This section concerns a nanobody (VHH) directed at the bacterial SCP orthologue domain-containing protein from Actinomycetaceae, of which the sequence shown may be a single domain.

Target sequence: MPGTIESHQAMPLLARAAAGETLEADQARTAARFALRELAQRHPGRSVEVRVPFAGAVQILPGPSHRRGTPPNVVEMAIGVFVDLCVGRSTWDEAVAAGEVSASGVRASLSGLVPLYGDAILARWR

Starting nanobody sequence: QVQLVESGGGSVQAGGSLRLSCAASGSISSILLVGWYRQAPGKQRELVAAITNEGNTYYADFVKGRFTISRDNAKNTVYLQMNSLKPEDTAVYYCKAKPPYDSDTLGRDIYWGQGTQVTVSS

A model of the two together, with the target as the first chain:
Amino acid sequence: MPGTIESHQAMPLLARAAAGETLEADQARTAARFALRELAQRHPGRSVEVRVPFAGAVQILPGPSHRRGTPPNVVEMAIGVFVDLCVGRSTWDEAVAAGEVSASGVRASLSGLVPLYGDAILARWR
Amino acid sequence: QVQLVESGGGSVQAGGSLRLSCAASGSISSILLVGWYRQAPGKQRELVAAITNEGNTYYADFVKGRFTISRDNAKNTVYLQMNSLKPEDTAVYYCKAKPPYDSDTLGRDIYWGQGTQVTVSS
């Protein structure tokens, strides 16, 4: 059930990160895990895998799922990079240009899917 | 800590050109990425162009070859050459510097300039 107990734990952390605060490692993992699930809920499917080491991995977007013998569509990034994308401190194109994301496969992109949280939503949790 | 000062904004007629400068205190060769953003009234800030410390460049789709980002490490300055300007390019333009991301989950500072106004009249 998204938007209940887990959101009361994660959304204040995401709001703090959006304000530029450094999170402790366990807090950053909590925020990233919640945001990963939100991403998958908003864009259900199995065509692209999004990996955030130590926070988890989700499958997103409609289309063919990876099959043995075809290139996978995989996006991977550190927790801090993912959180910044989710709250709008960085853009997808900026992160790609900076070499902060590993994207493999023709569909491996979060363009248009991030940020997940705008300023108005984050302000409610400050 | 890095301080950024934008300059080169102003008013120009449609079809004209402007060159924006982002001068940094300290060496920008160690900064991972420098980007230009713009914000029009009532709109959200959007990425225009970016250049990495290795010289790789990125341009937003709306640029369509009209702008060129470049850097001069000797002058600690990043430039945005803006040609074929249109009224919809009217905005405050901001320079952003992004240091290398810490692979630990700790945050890092992002540096913004104060902005420079660009106004394009028809």

Every structure and every outcome given here was computed by a model; none was measured in an experiment.

The substitution T52→L was made in CDR2 of the starting design, with residues numbered sequentially along each chain. Per the model, T52→L probably impaired recognition of the target, and the starting design remained the incumbent. T52 had made only marginal contact with the target's A97 and A98. The model gave no reliable placement for the leucine variant, so its contacts could not be compared. So slight a contact explained little of the result, although the greater bulk of leucine may have been poorly accommodated.

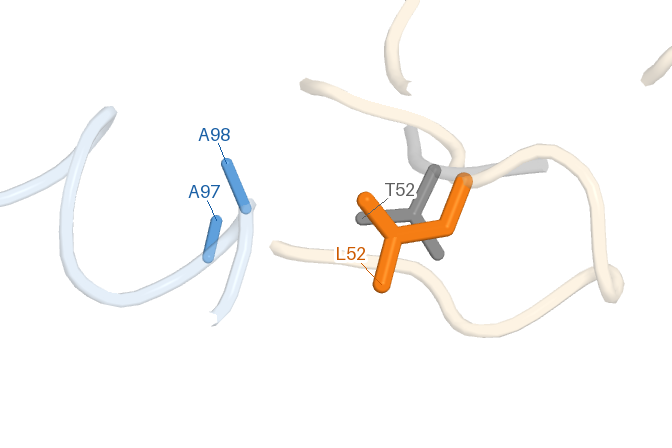
Close-up of T52→L, with the old side chain in gray, the new one in orange and the target's A97 and A98 in blue. The close-ups each come from a single predicted structure, whose polar contacts are dashed; the text follows the consensus of the predictions, so the two can differ.

The next design carried R108→K in CDR3, again on the starting sequence. For the R108→K variant, the interface with the target was predicted to bind worse, and the incumbent was kept. R108 had formed a salt bridge with the target's D84, and its backbone had hydrogen-bonded to R89, although its positive charge also lay close to that of R89. The position of K108 could not be modelled reliably. Lysine preserved the charge but not the broader, hydrogen-bonding head group of arginine, which suggests that charge alone was insufficient here.

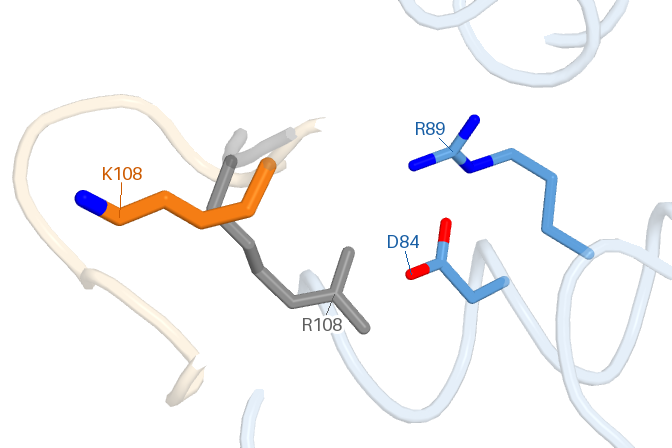
Close-up of R108→K, with the target's D84 and R89 drawn.

In the third design, Y101→P was introduced into CDR3 of the same incumbent. Once Y101→P was introduced, the binder became, by prediction, a far weaker binder, and the substitution was not retained. The Y101 side chain had hydrogen-bonded to the backbone of the target's G80 and had packed against G80 and V81. No dependable pose was obtained for P101. Proline has neither the aromatic ring nor the hydroxyl group of tyrosine, so the loss of both probably contributed.

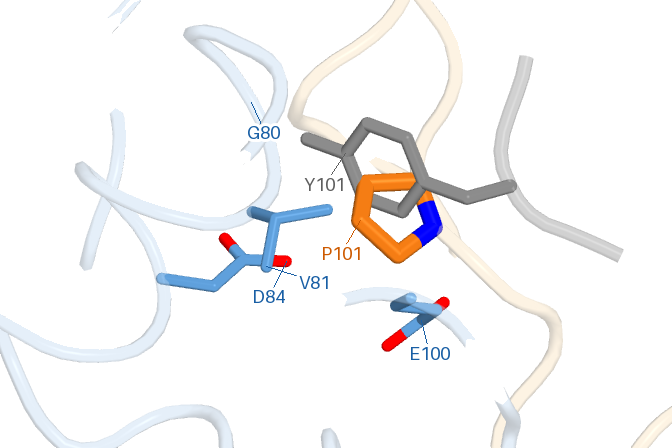
Close-up of Y101→P, with the target's G80, V81, D84 and E100 drawn.

K98→Q, also in CDR3, was then tested on the starting design. Per the model, K98→Q probably enhanced recognition of the target, and by a large margin; the variant became the new incumbent. K98 had hydrogen-bonded to the target's S90 and formed a salt bridge with E100. Q98 made only light contact with R89, S90, E94 and E100. Elsewhere, the binder's R108 gained a salt bridge with E100, while L106 came to pack against A25 and L33 lost its packing on A97. The transfer of the E100 salt bridge to R108 may explain why the loss of the lysine charge was tolerated, but the contacts did not fully account for so large a gain.

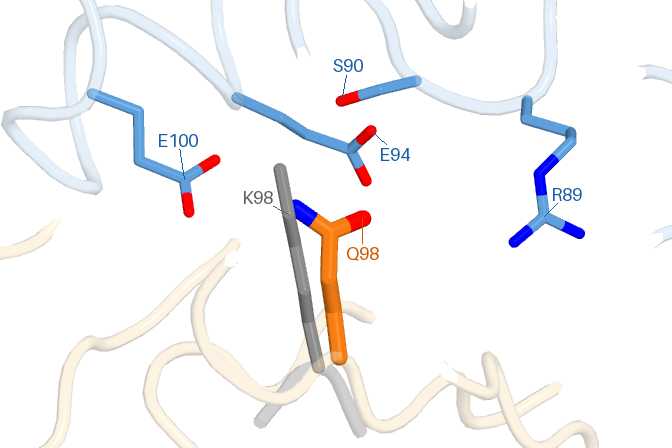
Close-up of K98→Q, with the target's R89, S90, E94 and E100 drawn.

Two CDR3 substitutions, Q98→L and R108→N, were next made together on this incumbent. For the Q98→L, R108→N variant, the interface with the target was predicted to bind far worse, and the incumbent stood. Q98 had lain lightly against R89, S90, E94 and E100, while R108 had formed salt bridges with D84 and E100. Neither replacement could be placed with confidence. Asparagine cannot supply the positive charge that had faced the two acids, which probably mattered, but the pair did not show how much either substitution contributed.

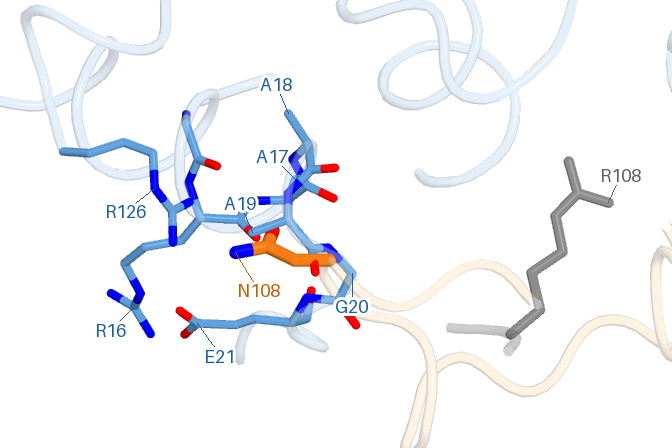
Close-up of R108→N, the variant laid onto the earlier design's pose, with the target's A15 to E21 and R126 drawn.

I110→H was made near the end of CDR3. Once I110→H was introduced, the binder became a far weaker binder in the model's estimate, and the incumbent was unchanged. I110 had packed against the target's R89. The contacts of H110 could not be resolved. Histidine is more polar than isoleucine and can carry a positive charge, which may have been unwelcome beside an arginine.

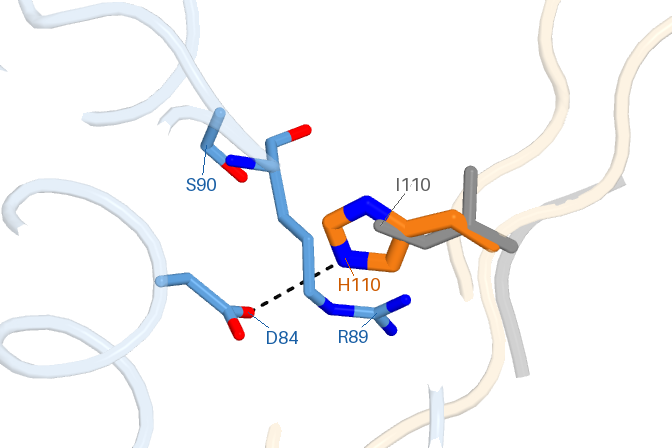
Close-up of I110→H, with the target's D84, R89 and S90 drawn.

The following design replaced another CDR3 residue, K96→M. Per the model, K96→M probably impaired recognition of the target severely, and the substitution was dropped. The K96 side chain had hydrogen-bonded to the backbone of the target's R89 and formed a salt bridge with E94. No trustworthy pose emerged for M96. Methionine is also a long, flexible side chain, but it is uncharged, so the loss of the charge opposite E94 was the likeliest reason.

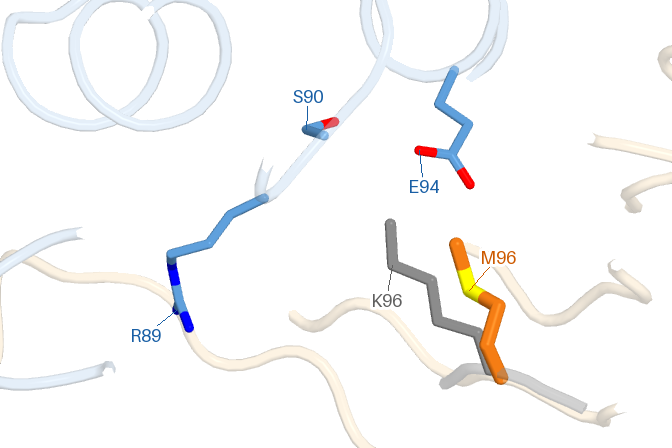
Close-up of K96→M, the variant laid onto the earlier design's pose, with the target's R89, S90 and E94 drawn.

Y58→T altered CDR2 of the incumbent carrying Q98. For the Y58→T variant, the interface with the target was predicted to bind better, and this design became the incumbent. Y58 had hydrogen-bonded to the target's D93 and packed against it. T58 gave up the hydrogen bond but packed on both D93 and A97, and the neighboring T52 of the binder also came to pack on A97. The smaller side chain may have allowed this part of CDR2 a closer fit against the alanine.

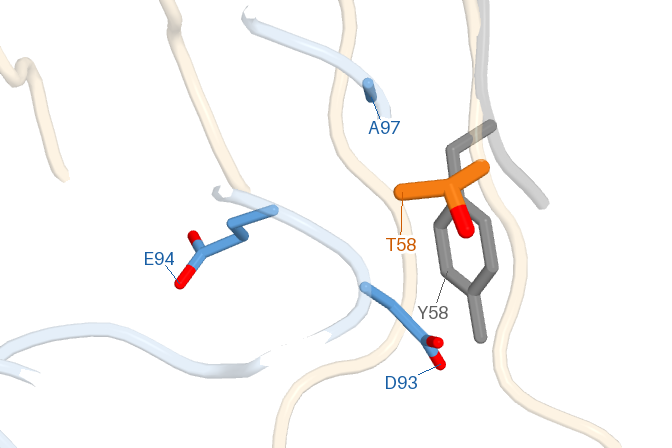
Close-up of Y58→T, with the target's D93, E94 and A97 drawn.

A50→L, likewise in CDR2, was then built on the design with Q98 and T58. Once A50→L was introduced, the binder became a weaker binder by prediction, and the incumbent was retained. A50 had met the target's E94 only marginally, whereas L50 packed against it, as did K96. In exchange, L47 no longer packed on E94, T52 lost A97 and T58 lost D93. The larger side chain probably displaced its neighbors, so that one new contact came at the expense of several.

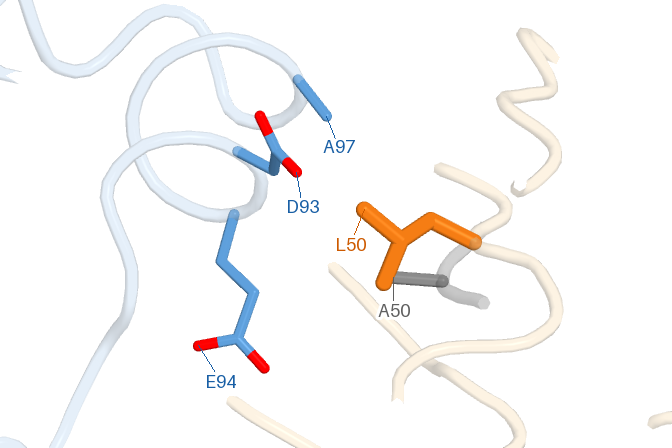
Close-up of A50→L, with the target's D93, E94 and A97 drawn.

Y101→L and R108→P were introduced together into CDR3. Per the model, Y101→L with R108→P probably impaired recognition of the target, and did so heavily; the incumbent was unchanged. In that incumbent, Y101 had packed on the target's A78, G80 and V81, with a backbone hydrogen bond to E100, and R108 had bridged D84 and E100. Neither new residue could be positioned reliably. The pair removed an aromatic ring and a positive charge at once, and either loss could have been responsible.

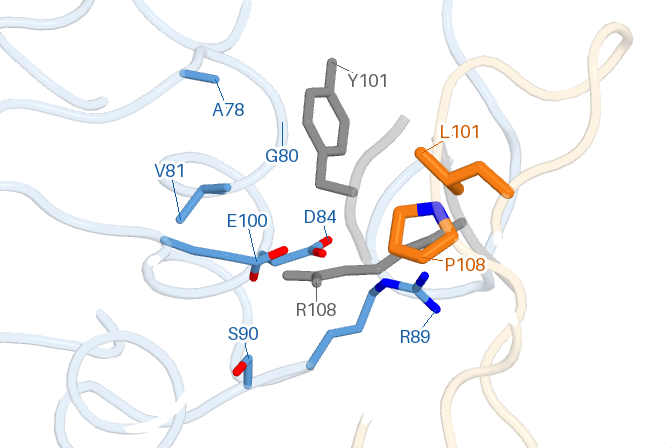
Close-up of Y101→L and R108→P, the variant laid onto the earlier design's pose, with the target's A78, G80, V81, D84, R89, S90 and E100 drawn.

The next CDR3 pair was T105→S with R108→K. For the T105→S, R108→K variant, the interface with the target was predicted to bind far worse, and neither substitution was carried forward. T105 had made only passing contact with the target's T22, while R108 had held its salt bridges to D84 and E100. The variant yielded no dependable contacts. R108→K had also ranked worse alone in the starting design, so the lysine may have contributed here, although the effect of T105→S was not isolated.

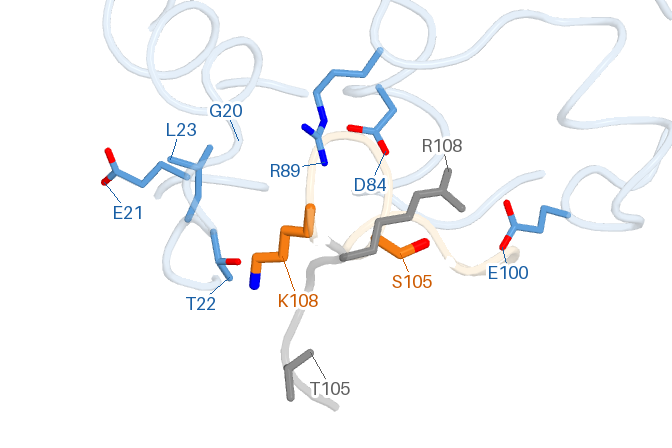
Close-up of R108→K and T105→S, the variant laid onto the earlier design's pose, with the target's G20, E21, T22, L23, D84, R89 and E100 drawn.

N56→D placed an acidic residue in CDR2. Once N56→D was introduced, the binder became a far weaker binder according to the model, and the incumbent was kept. N56 had only grazed the target's A97, and D56 made no lasting contact at all. Losing so slight a contact did not explain a drop of this size. The added negative charge may have been unfavorable near the acidic D93 and E94.

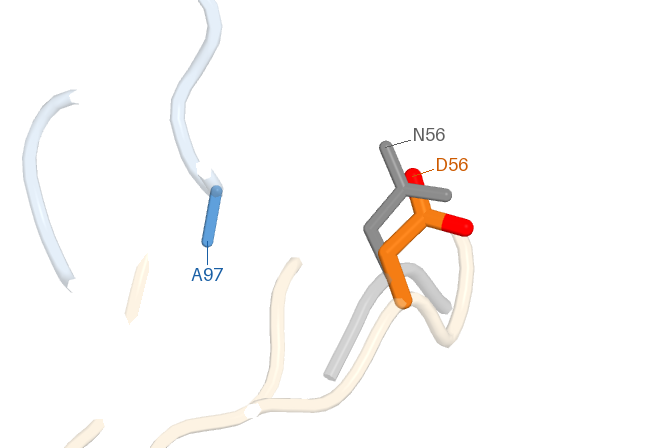
Close-up of N56→D, with the target's A97 drawn.

L32→N in CDR1 and G107→H in CDR3 were tested as a pair. Per the model, L32→N with G107→H probably enhanced recognition of the target, and the doubly substituted design became the incumbent. L32 had packed on the target's A98 and E100, whereas N32 only brushed A98. G107 had scarcely met T22, whereas H107 both hydrogen-bonded to it and packed against it. The new histidine contacts may have outweighed those lost at position 32, but the two effects were not separated.

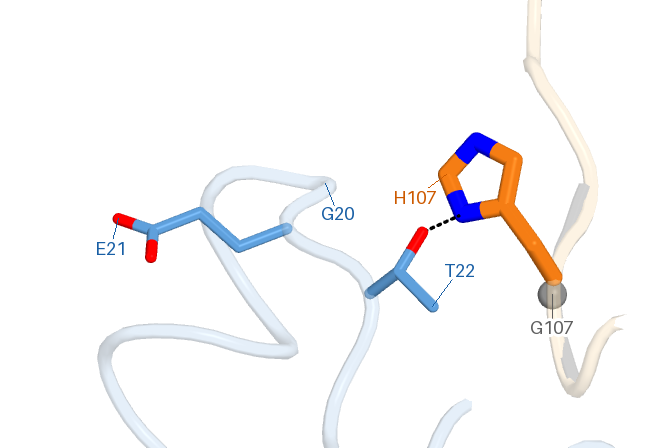
Close-up of G107→H, with the target's G20, E21 and T22 drawn.

Y101→R and R108→S were then combined on this incumbent. For the Y101→R, R108→S variant, the interface with the target was predicted to bind far worse, and the incumbent was retained. R101 took over the salt bridges to the target's D84 and E100 and packed on V81 and E100, but the packing of Y101 on A78 and G80 was lost. S108 kept only the backbone hydrogen bond to R89. Y37, T105 and H107 gained contacts with T91, T22 and the backbone of G20, respectively, while L106 lost A25. Relocating the charge evidently did not compensate for losing the tyrosine ring and R108 together, though the contacts left the size of the drop partly unexplained.

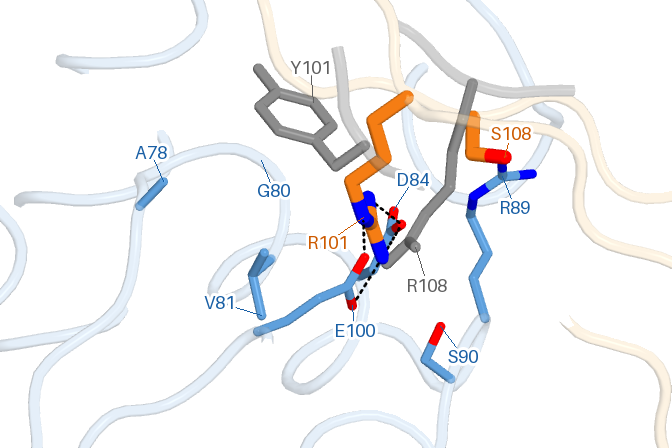
Close-up of Y101→R and R108→S, with the target's A78, G80, V81, D84, R89, S90 and E100 drawn.

L106→R was made in CDR3 of the same incumbent. Once L106→R was introduced, the binder became neither a tighter nor a weaker binder by prediction, and the incumbent was left as it was. L106 had packed on the target's A25. R106 packed on E24 and A25, formed a salt bridge with E24 and hydrogen-bonded to the backbone of L23. The cost of drawing a charged side chain out of water may have offset these additional contacts.

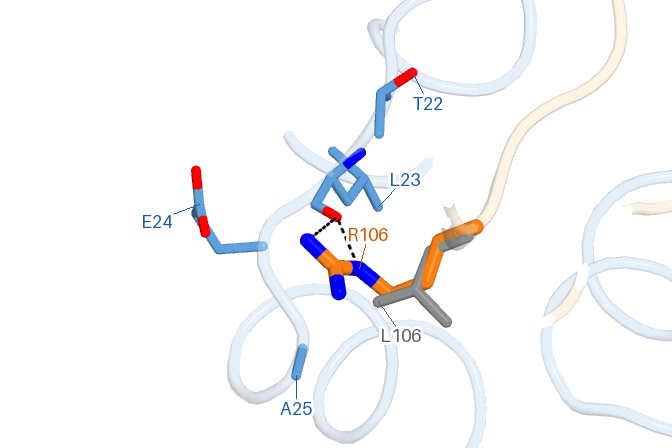
Close-up of L106→R, with the target's T22, L23, E24 and A25 drawn.

R108→I was made alone in the incumbent. Per the model, R108→I probably impaired recognition of the target to a large degree, and the incumbent was not displaced. R108 had bridged D84 and E100, with its backbone hydrogen-bonded to R89. I108 could not be placed confidently. Isoleucine offers no charge to the two acids, which was probably the main deficit.

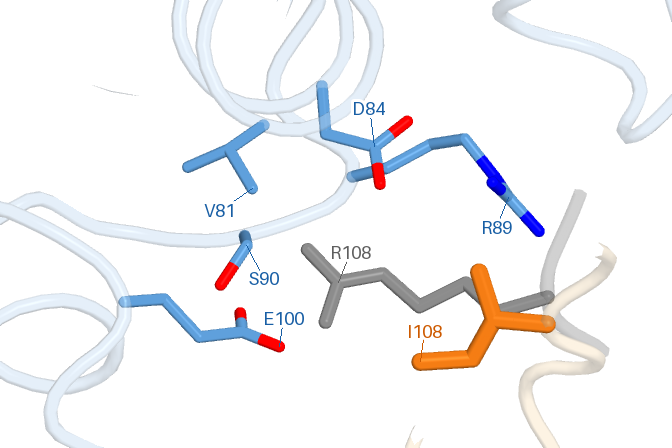
Close-up of R108→I, the variant laid onto the earlier design's pose, with the target's V81, D84, R89, S90 and E100 drawn.

The best design overall therefore carried K98→Q, Y58→T, L32→N and G107→H, and it was predicted to be far better than the starting nanobody.

Final nanobody sequence: QVQLVESGGGSVQAGGSLRLSCAASGSISSINLVGWYRQAPGKQRELVAAITNEGNTTYADFVKGRFTISRDNAKNTVYLQMNSLKPEDTAVYYCKAQPPYDSDTLHRDIYWGQGTQVTVSS

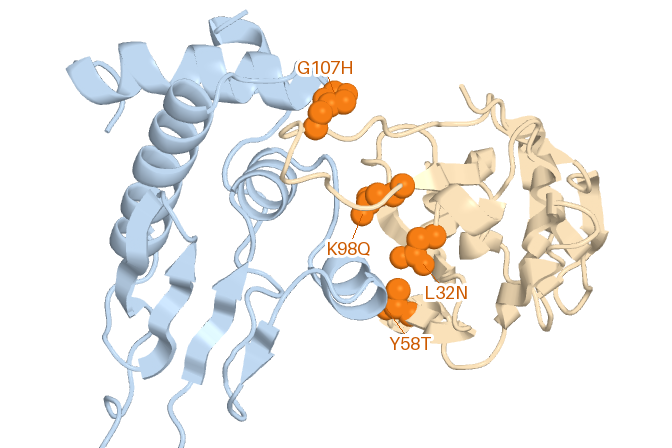
The whole final complex, with the target in pale blue, the binder in pale orange and the side chains that differ from the start shown as orange spheres.

Taken together, the predictions favored a binder that met the acidic residues of this target with well-placed positive charge. Arginine was preferred at position 108, opposite D84 and E100: lysine and isoleucine each ranked lower when tested alone, and every pair that replaced R108 fared far worse. Lysine was favored over methionine at position 96, facing E94. More positive charge was not always better, since neutral glutamine was strongly preferred to lysine at position 98. The L33, Y37 and L47 side chains also contacted E94 in the final model, but they were never varied.

Position 101 appeared to need tyrosine, which packed against A78, G80 and V81. Proline failed there alone, while leucine and arginine failed only in company with changes at R108. Isoleucine was preferred to histidine at position 110, beside R89. In CDR2, the predictions favored modest side chains, with threonine at 58 and 52 and alanine at 50, and they disfavored an acidic residue at 56. Histidine at 107 was promising for its contacts with T22, but it was tested only alongside N32. Position 106 accepted either leucine or arginine. The predictions thus advised against removing the charges at 96 and 108, enlarging residues 50 or 52, or judging a substitution only by the number of contacts it added.